# Minibinder design against an OsmC family protein

The target is an OsmC family protein from Catenovulum.

Target sequence: MSSQPIKISWQGNKQFLASSSTGHTILMDGPPHAGGLDAGTRPMEMVLMGLAGCASFDVVTILEKKKAQLTSLELEVHAIRRVQIPAVFEKIELTYKVEATGVSQIAVEKAVMLSLDKYCSVAAMLRAGGVDISAQVELV

Starting binder: SRRRRRRLAEEFERALAELERQLEQSTDEESLRALQAAVREYELAVLEFSFDDEDDSDEEDDLFIRARRLMRRARRALAEFAQ

In silico complex, binder last:
């Protein structure tokens, strides 16, 4: 594990440049109505992207162990934030769209459930905070 | 072994039937919360059992489907008390 910190550098207005511990960058920005230029992702979206990425890594690994021939995997994430400030996530709904052969719908559902319910650290953290996370699978 | 897995599947069948019976008999929120937790533990146990089999089994897949259905029923029953 790299010992370098994650860095956030203000770029003016509502724009921030984030550098990972391994030297990769992502630009964050706000919406126009909040003084941003919509030139990058929003901070709360990055939380959802982290969840989706974490949950997808496990699914790919699990399906490979089942000898599935995975052609594509797409994950759609929809979230509801509470009305009260701070507007934390209340619900997150994941839709996995999987194109694969050599695997059944049920096997893909098992892989997704194993990822979200046993292995995904981000999902575990969010659920500990009271977030309701659910998933559904569409095998094409 | 397949004989050992068959005995475990039978145990899961009996546990499922008992949890279904308990759900039908639950009449208060506290008992439904305890039951939901038990169904969650059961669902995860069936998931791990049915995943470790290198060969897909219709019987083990059926157990998993039914466990998921039971969990949805338990959540729905509890949600009705929250209204």
């Amino acid at each position: 594990m790299s010992s370098q910190p994650i860095k956030i550098s203000w770029q003016g207005n509502k724009q921030f440049l984030a550098s990972s511990s391994t030297g990769h960058t992502i630009l964050m920005d706000g919406p126009p109505h909040a003084g941003g230029l919509d030139a990058g992702t929003r901070p709360m979206e990055m939380v959802l992207m982290g969840l989706a990425g974490c949950a997808s890594f496990d699914v790919v690994t699990i399906l490979e162990k089942k000898k599935a021939q995975l052609t594509s995997l797409e994950l759609e994430v929809h979230a509801i934030r509470r009305v009260q400030i701070p507007a934390v996530f209340e619900k997150i709904e994941l839709t996995y769209k999987v194109e694969a052969t050599g695997v059944s719908q049920i096997a893909v559902e098992k892989a997704v459930m194993l990822s979200l319910d046993k292995y995904c650290s981000v999902a575990a953290m969010l659920r500990a905070g009271g977030v309701d996370i659910s998933a559904q699978v569409e095998l094409v | 072994s397949r004989r050992r897995r068959r005995r475990l599947a039978e145990e899961f069948e009996r546990a499922l039937a008992e949890l279904e019976r308990q759900l039908e008999q639950s009449t208060d929120e506290e008992s439904l919360r305890a039951l939901q937790a038990a169904v969650r533990e059961y669902e995860l146990a069936v998931l791990e059992f049915s995943f470790d089999d290198e060969d897909d089994s219709d019987e083990e897949d059926d157990l998993f489907i039914r466990a998921r259905r039971l969990m949805r029923r338990a959540r729905r029953a509890l949600a009705e008390f929250a209204q």

Every structure here is predicted, and every binding outcome is computed from those structures rather than measured.

## Helices 2 and 3 of the binder

Judged against the starting baseline, the F51L and M71Q variant has a looser predicted hold on the target. The binder's F51, on helix 2, rests against target I62, K66 and L114, while M71, on helix 3, has no lasting contact. The variant cannot be placed reliably, so the cause is unclear.

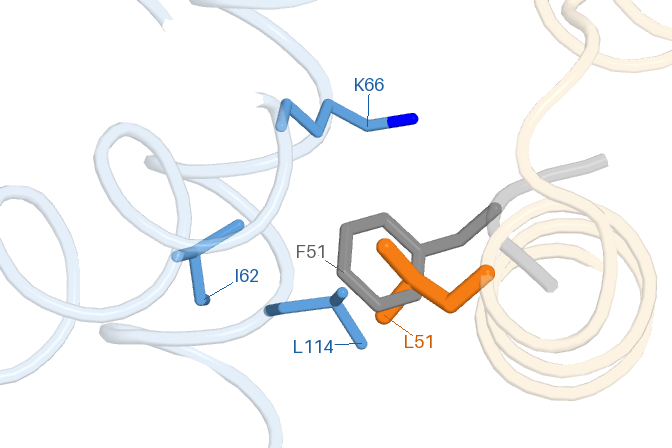
F51L beside target I62, K66 and L114, with the old side chain gray, the new one orange and target residues blue. The close-ups each come from a single predicted structure, whose polar contacts are dashed; a bond that most other predictions lack is treated as absent in the text.

The model suggests that E43G, I65R and M71Q raise affinity. G43 gives up contact with target M113, R65 lies against I106 as the isoleucine did, and Q71 grazes D117. Elsewhere, binder R68 gains a hydrogen bond to the target's A135 backbone and R75 reaches D132, though R40 loses its salt bridge to D117. Added contact along helix 3 may account for the gain. All three substitutions enter the baseline.

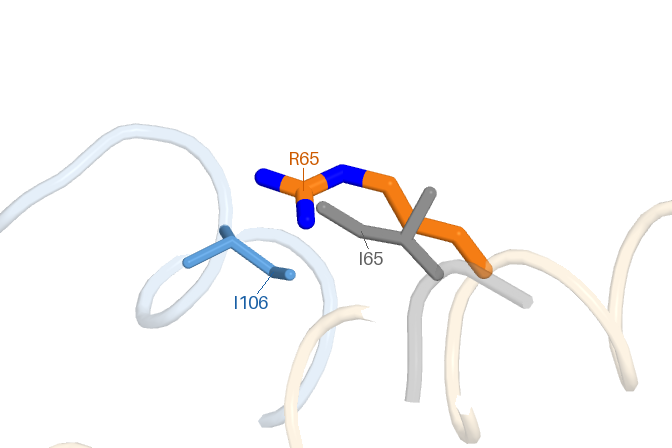
I65R beside target I106.

The E48D and F64D variant is predicted to be a much weaker binder. In the baseline, E48 forms a salt bridge with target K118, and F64 covers I106, E109 and K110. No dependable pose emerges. Plausibly, aspartate at 64 removes a nonpolar surface and puts a negative charge near target E109, but the shorter acid at 48 may also contribute.

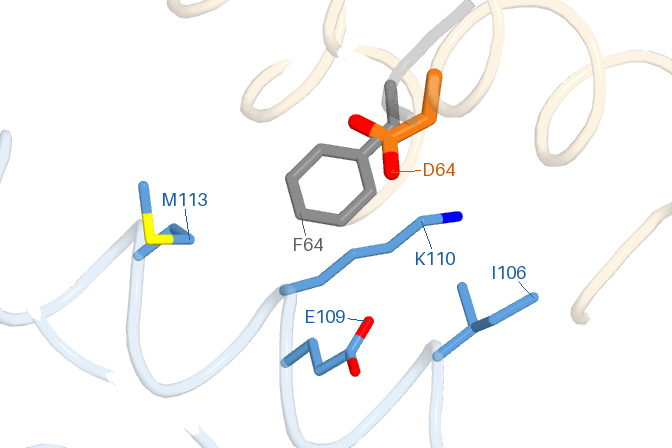
F64D among target I106, E109, K110 and M113.

As for F64W and R75D, the modelled binder holds on about as tightly as the baseline, which stays. Tryptophan keeps the phenylalanine's contacts and adds target M113, while D75 loses the arginine's salt bridge to target D132. A gain and a loss may cancel, or both may matter little.

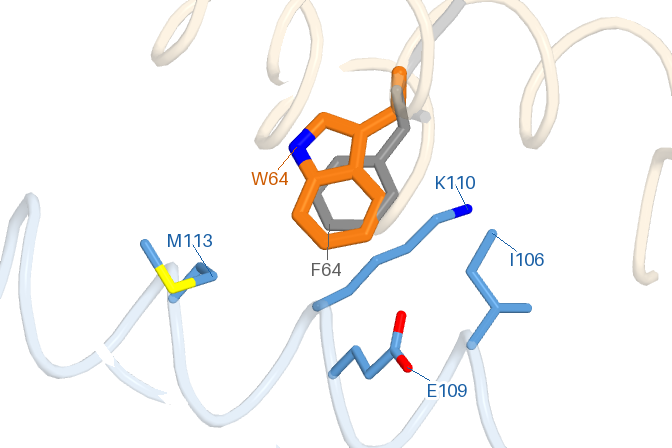
F64W among target I106, E109, K110 and M113.

With L44Y and Q71G, the binder is expected to grip far worse. Baseline L44 leans on target K118, and Q71 only brushes D117. The variant's placement is uncertain. Tyrosine may be too bulky at 44, and glycine may destabilize helix 3.

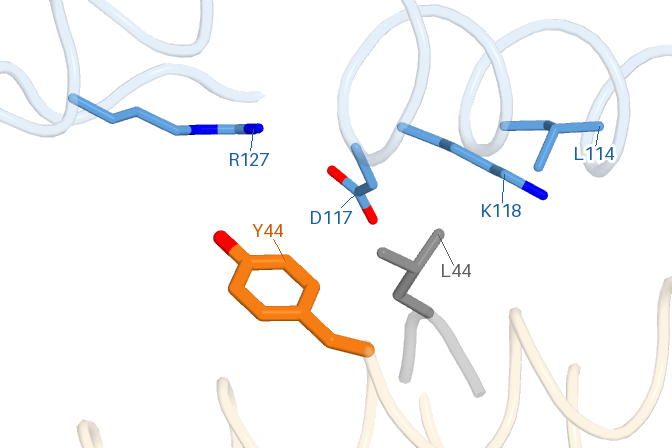
L44Y near target L114, D117, K118 and R127.

With F51Y and R65G, predicted binding comes out weaker than for the baseline. The first adds a hydroxyl to the ring lying against target I62, K66 and L114; the second removes a side chain touching I106. Either could be costly, but without a trustworthy pose this remains conjecture.

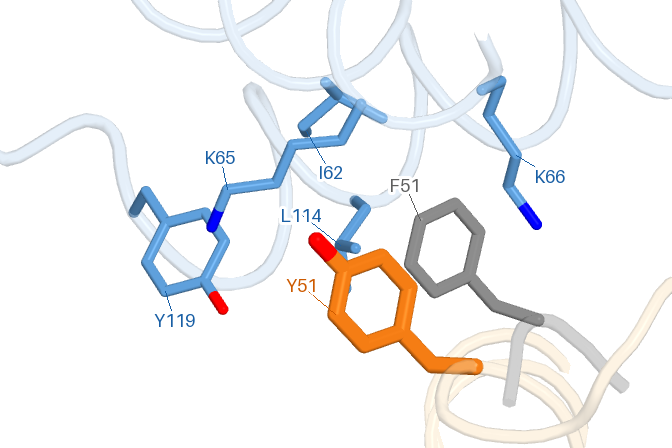
F51Y near target I62, K65, K66, L114 and Y119.

## The face of helix 2 and the following loop

Against the baseline, the L47A and D56E variant has a firmer predicted hold. Leucine at 47 spans target K110, M113 and L114, whereas alanine touches only L114. Binder L44 and E48 now also meet L114, and R40 meets D117, suggesting that a smaller side chain lets the helix settle closer. In the loop, the longer E56 gains a hydrogen bond to target S104. Either substitution could be responsible, and both are carried forward.

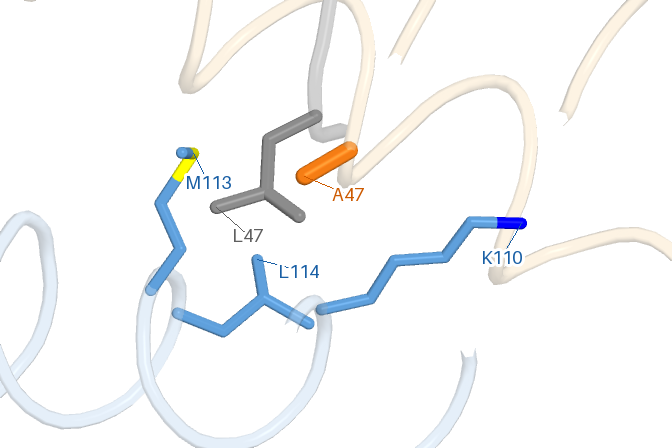
L47A beside target K110, M113 and L114.

The model puts affinity far lower with E48D and R75V. D48 keeps the salt bridge to target K118 and the contact with L114, but no longer lies along the lysine. V75 loses target D132, and binder R40 stops resting on D117. Since the earlier variant with R75D holds level, and both E48D variants fare badly, suspicion falls on the shortened acid, though it is never tested alone.

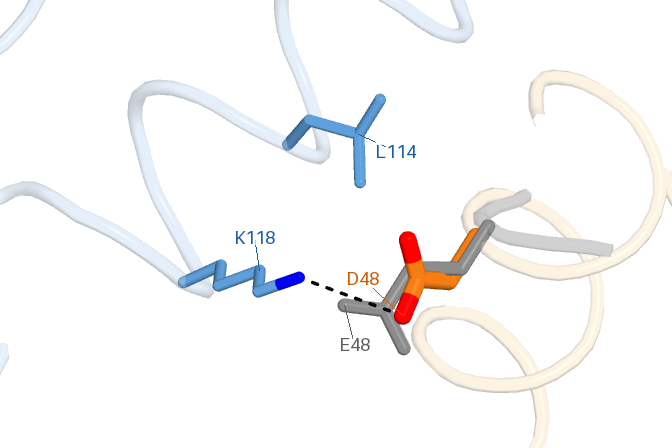
E48D beside target L114 and K118.

The L44A and R68Q variant is predicted to be a much stronger binder. Leucine at 44 touches target L114, D117 and K118; alanine keeps only D117. Q68 stays against M113, trades the arginine's salt bridge with E109 for a hydrogen bond, and loses the bond to A135. Binder R65 now pairs with E109, while A47 meets M113 and S50 rests on K110. Trimming these side chains may improve the fit of both helices. The pair joins the baseline.

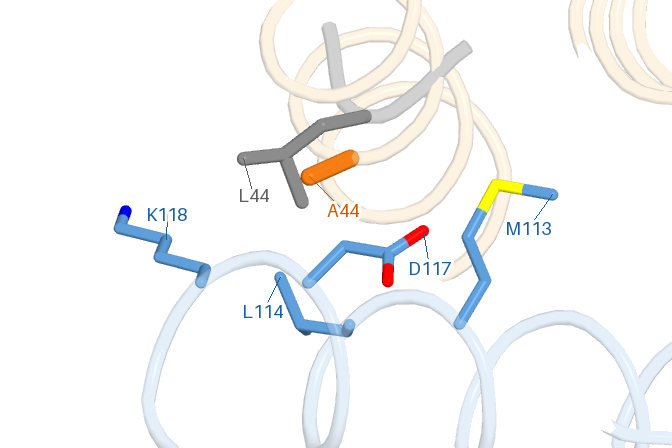
L44A near target M113, L114, D117 and K118.

## Around target D117, R127 and K110

For R40N and S50Q, the prediction is far looser binding. Binder R40 lies against target D117 and R127, despite sharing the latter's charge; the shorter asparagine reaches only D117. Q50 keeps the serine's contact and hydrogen bond with K110. Binder A47 loses M113 and D53 loses its backbone hydrogen bond to target K66, which hints at a shift along the interface.

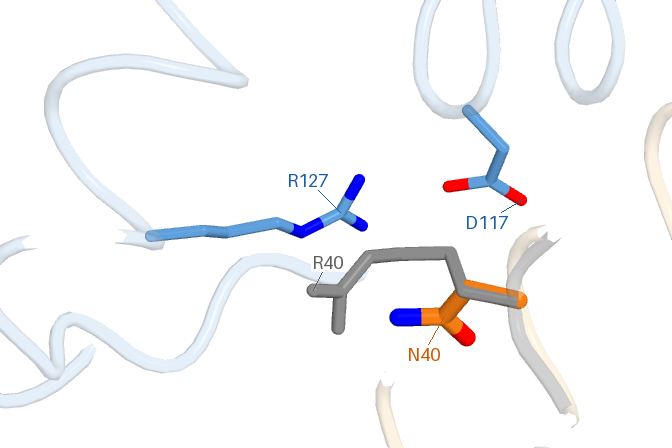
R40N near target D117 and R127.

With R40L, D53Q and F64L, the modelled grip is much worse. L40 still touches target D117 and R127, and Q53 retains the backbone hydrogen bond to K66. L64 keeps K110 and M113 but loses I106 and E109, and neighboring binder residues R65 and Q68 also lose their respective contacts with those two. Leucine may be too small to replace the ring, although the lost charges at 40 and 53 could matter too.

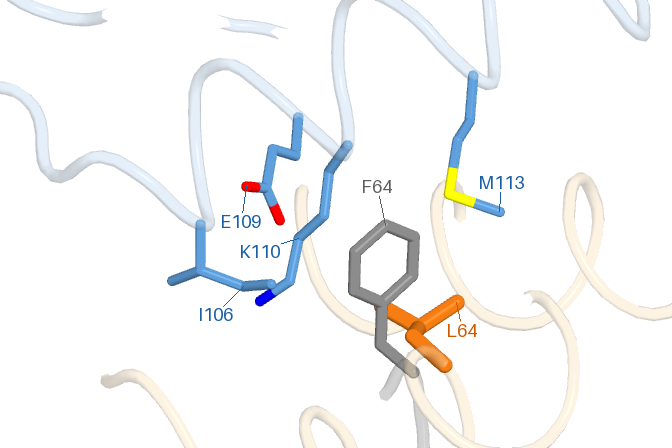
F64L among target I106, E109, K110 and M113.

With R40H and Q71M, computed binding is weaker than the baseline's. H40 keeps both target neighbors and adds a hydrogen bond to D117. M71 stays against M113 but cannot make the glutamine's hydrogen bond to D117, and binder R75 loses its bond to S134. Removing the like charge beside R127 brings no net benefit in this pairing.

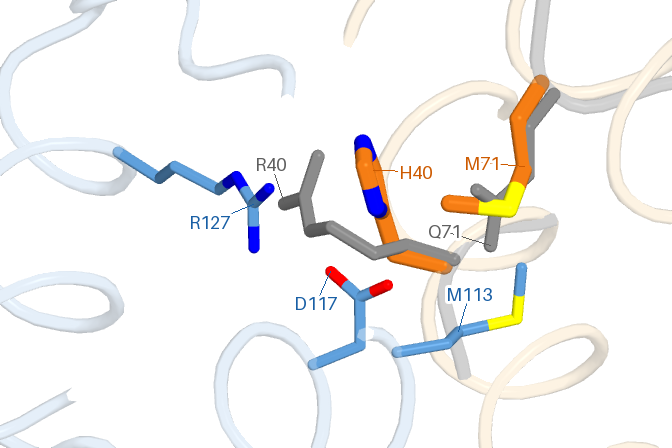
R40H and Q71M near target M113, D117 and R127.

## Around target M113 and L114

Compared with the baseline, the A47T and F64Y variant has a looser predicted hold. T47 keeps target K110 but exchanges M113 for L114. Y64 keeps I106 and K110 and loses E109 and M113, while binder R65 and Q68 both let go of E109. The branched threonine or the tyrosine hydroxyl may disturb a close fit.

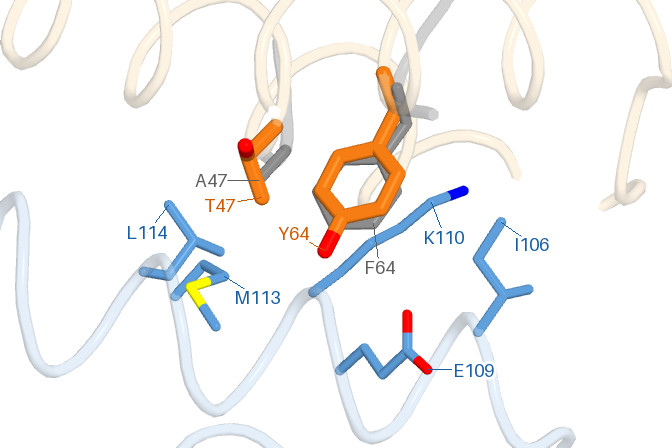
F64Y and A47T among target I106, E109, K110, M113 and L114.

The model suggests that A47K and R75M leave affinity far lower. Baseline A47 sits against target K110 and M113, and R75 forms a salt bridge with D132 and a hydrogen bond with S134. The variant finds no reliable pose. A long cation at 47 could crowd the site and repel K110, and methionine cannot supply the arginine's polar contacts.

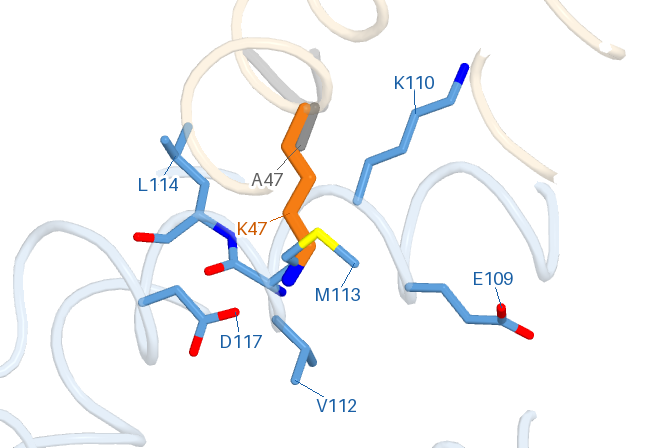
A47K, laid onto the baseline's pose, near target K110, M113, L114 and D117.

The R40Y and E48F variant is expected to be a weaker binder. Y40 preserves contact with target D117 and R127. F48 still touches L114 but forfeits the salt bridge to K118, a plausible cost, and binder R75 loses its hydrogen bond to S134.

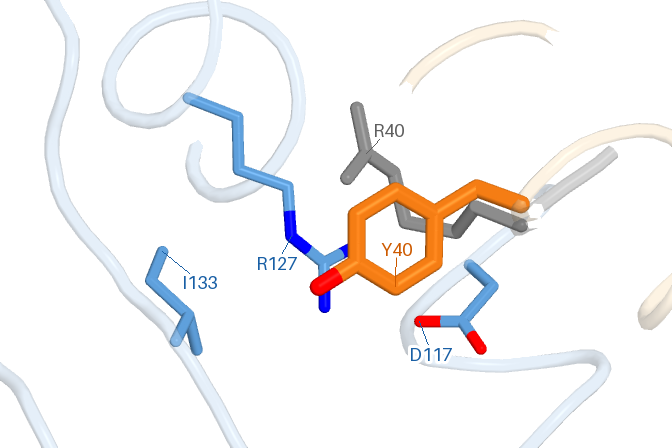
R40Y near target D117, R127 and I133.

As for F51L and R66K, the prediction is tighter binding, and both are kept. L51 retains the phenylalanine's contacts with target I62 and K66, including the backbone hydrogen bond, and adds K110 and L114, though binder A47 loses M113. The binder's own residue 66 has no stable contact before or after, so leucine is the likelier contributor. F51L also appears in the weaker first variant, which suggests that its value depends on the surrounding residues.

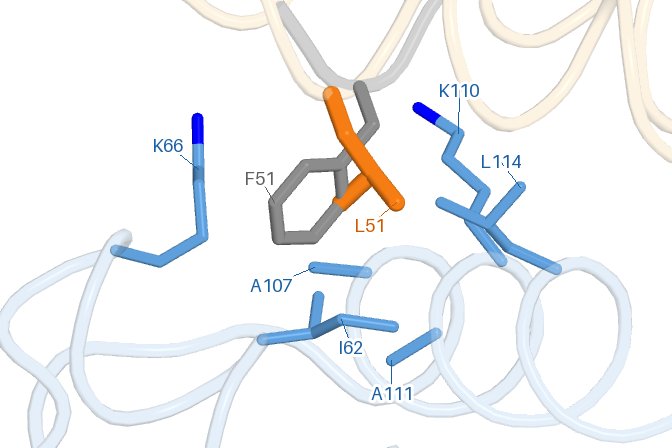
F51L among target I62, K66, A107, K110, A111 and L114.

## What the target wants

This last variant is the best overall, with a confidently modelled interface and far stronger predicted binding than the start. It carries E43G, L44A, L47A, F51L, D56E, I65R, R66K, R68Q and M71Q.

Final binder: SRRRRRRLAEEFERALAELERQLEQSTDEESLRALQAAVREYGAAVAEFSLDDEDESDEEDDLFRKAQRLQRRARRALAEFAQ

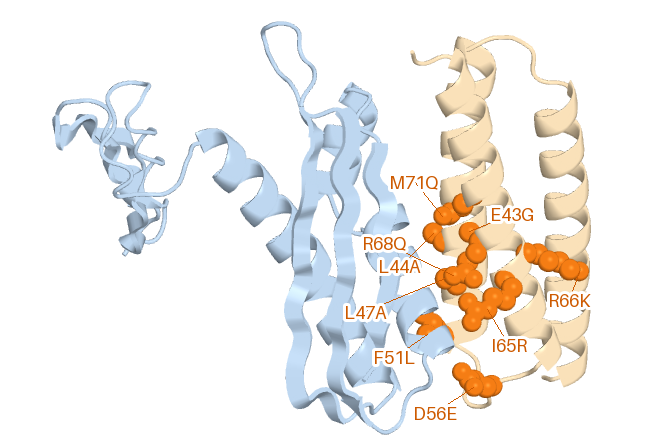
The final complex, with the target pale blue, the binder pale orange and side chains that differ from the start as orange spheres.

Because substitutions come in groups, preferences at single positions are inferences. On binder helix 2, the predictions favor alanine at 44 and 47, facing target D117 and K110, and, in that setting, leucine at 51 against I62, K66 and L114. They also favor glutamate at 48 for K118 and keeping arginine at 40. In the loop, E56 offers a hydrogen bond to target S104.

On helix 3, they favor phenylalanine at 64 across target I106, E109, K110 and M113, with tryptophan apparently tolerated. Polar partners surround it: binder D61 for target K110, R65 and Q68 for E109, and Q71 for D117. Binder R75 pairs with D132 but seems less essential.

The predictions argue against bulk at binder positions 44 and 47, a shortened or nonpolar residue at 48, tyrosine at 51 or 64, leucine or aspartate at 64, and glycine at 65 or 71.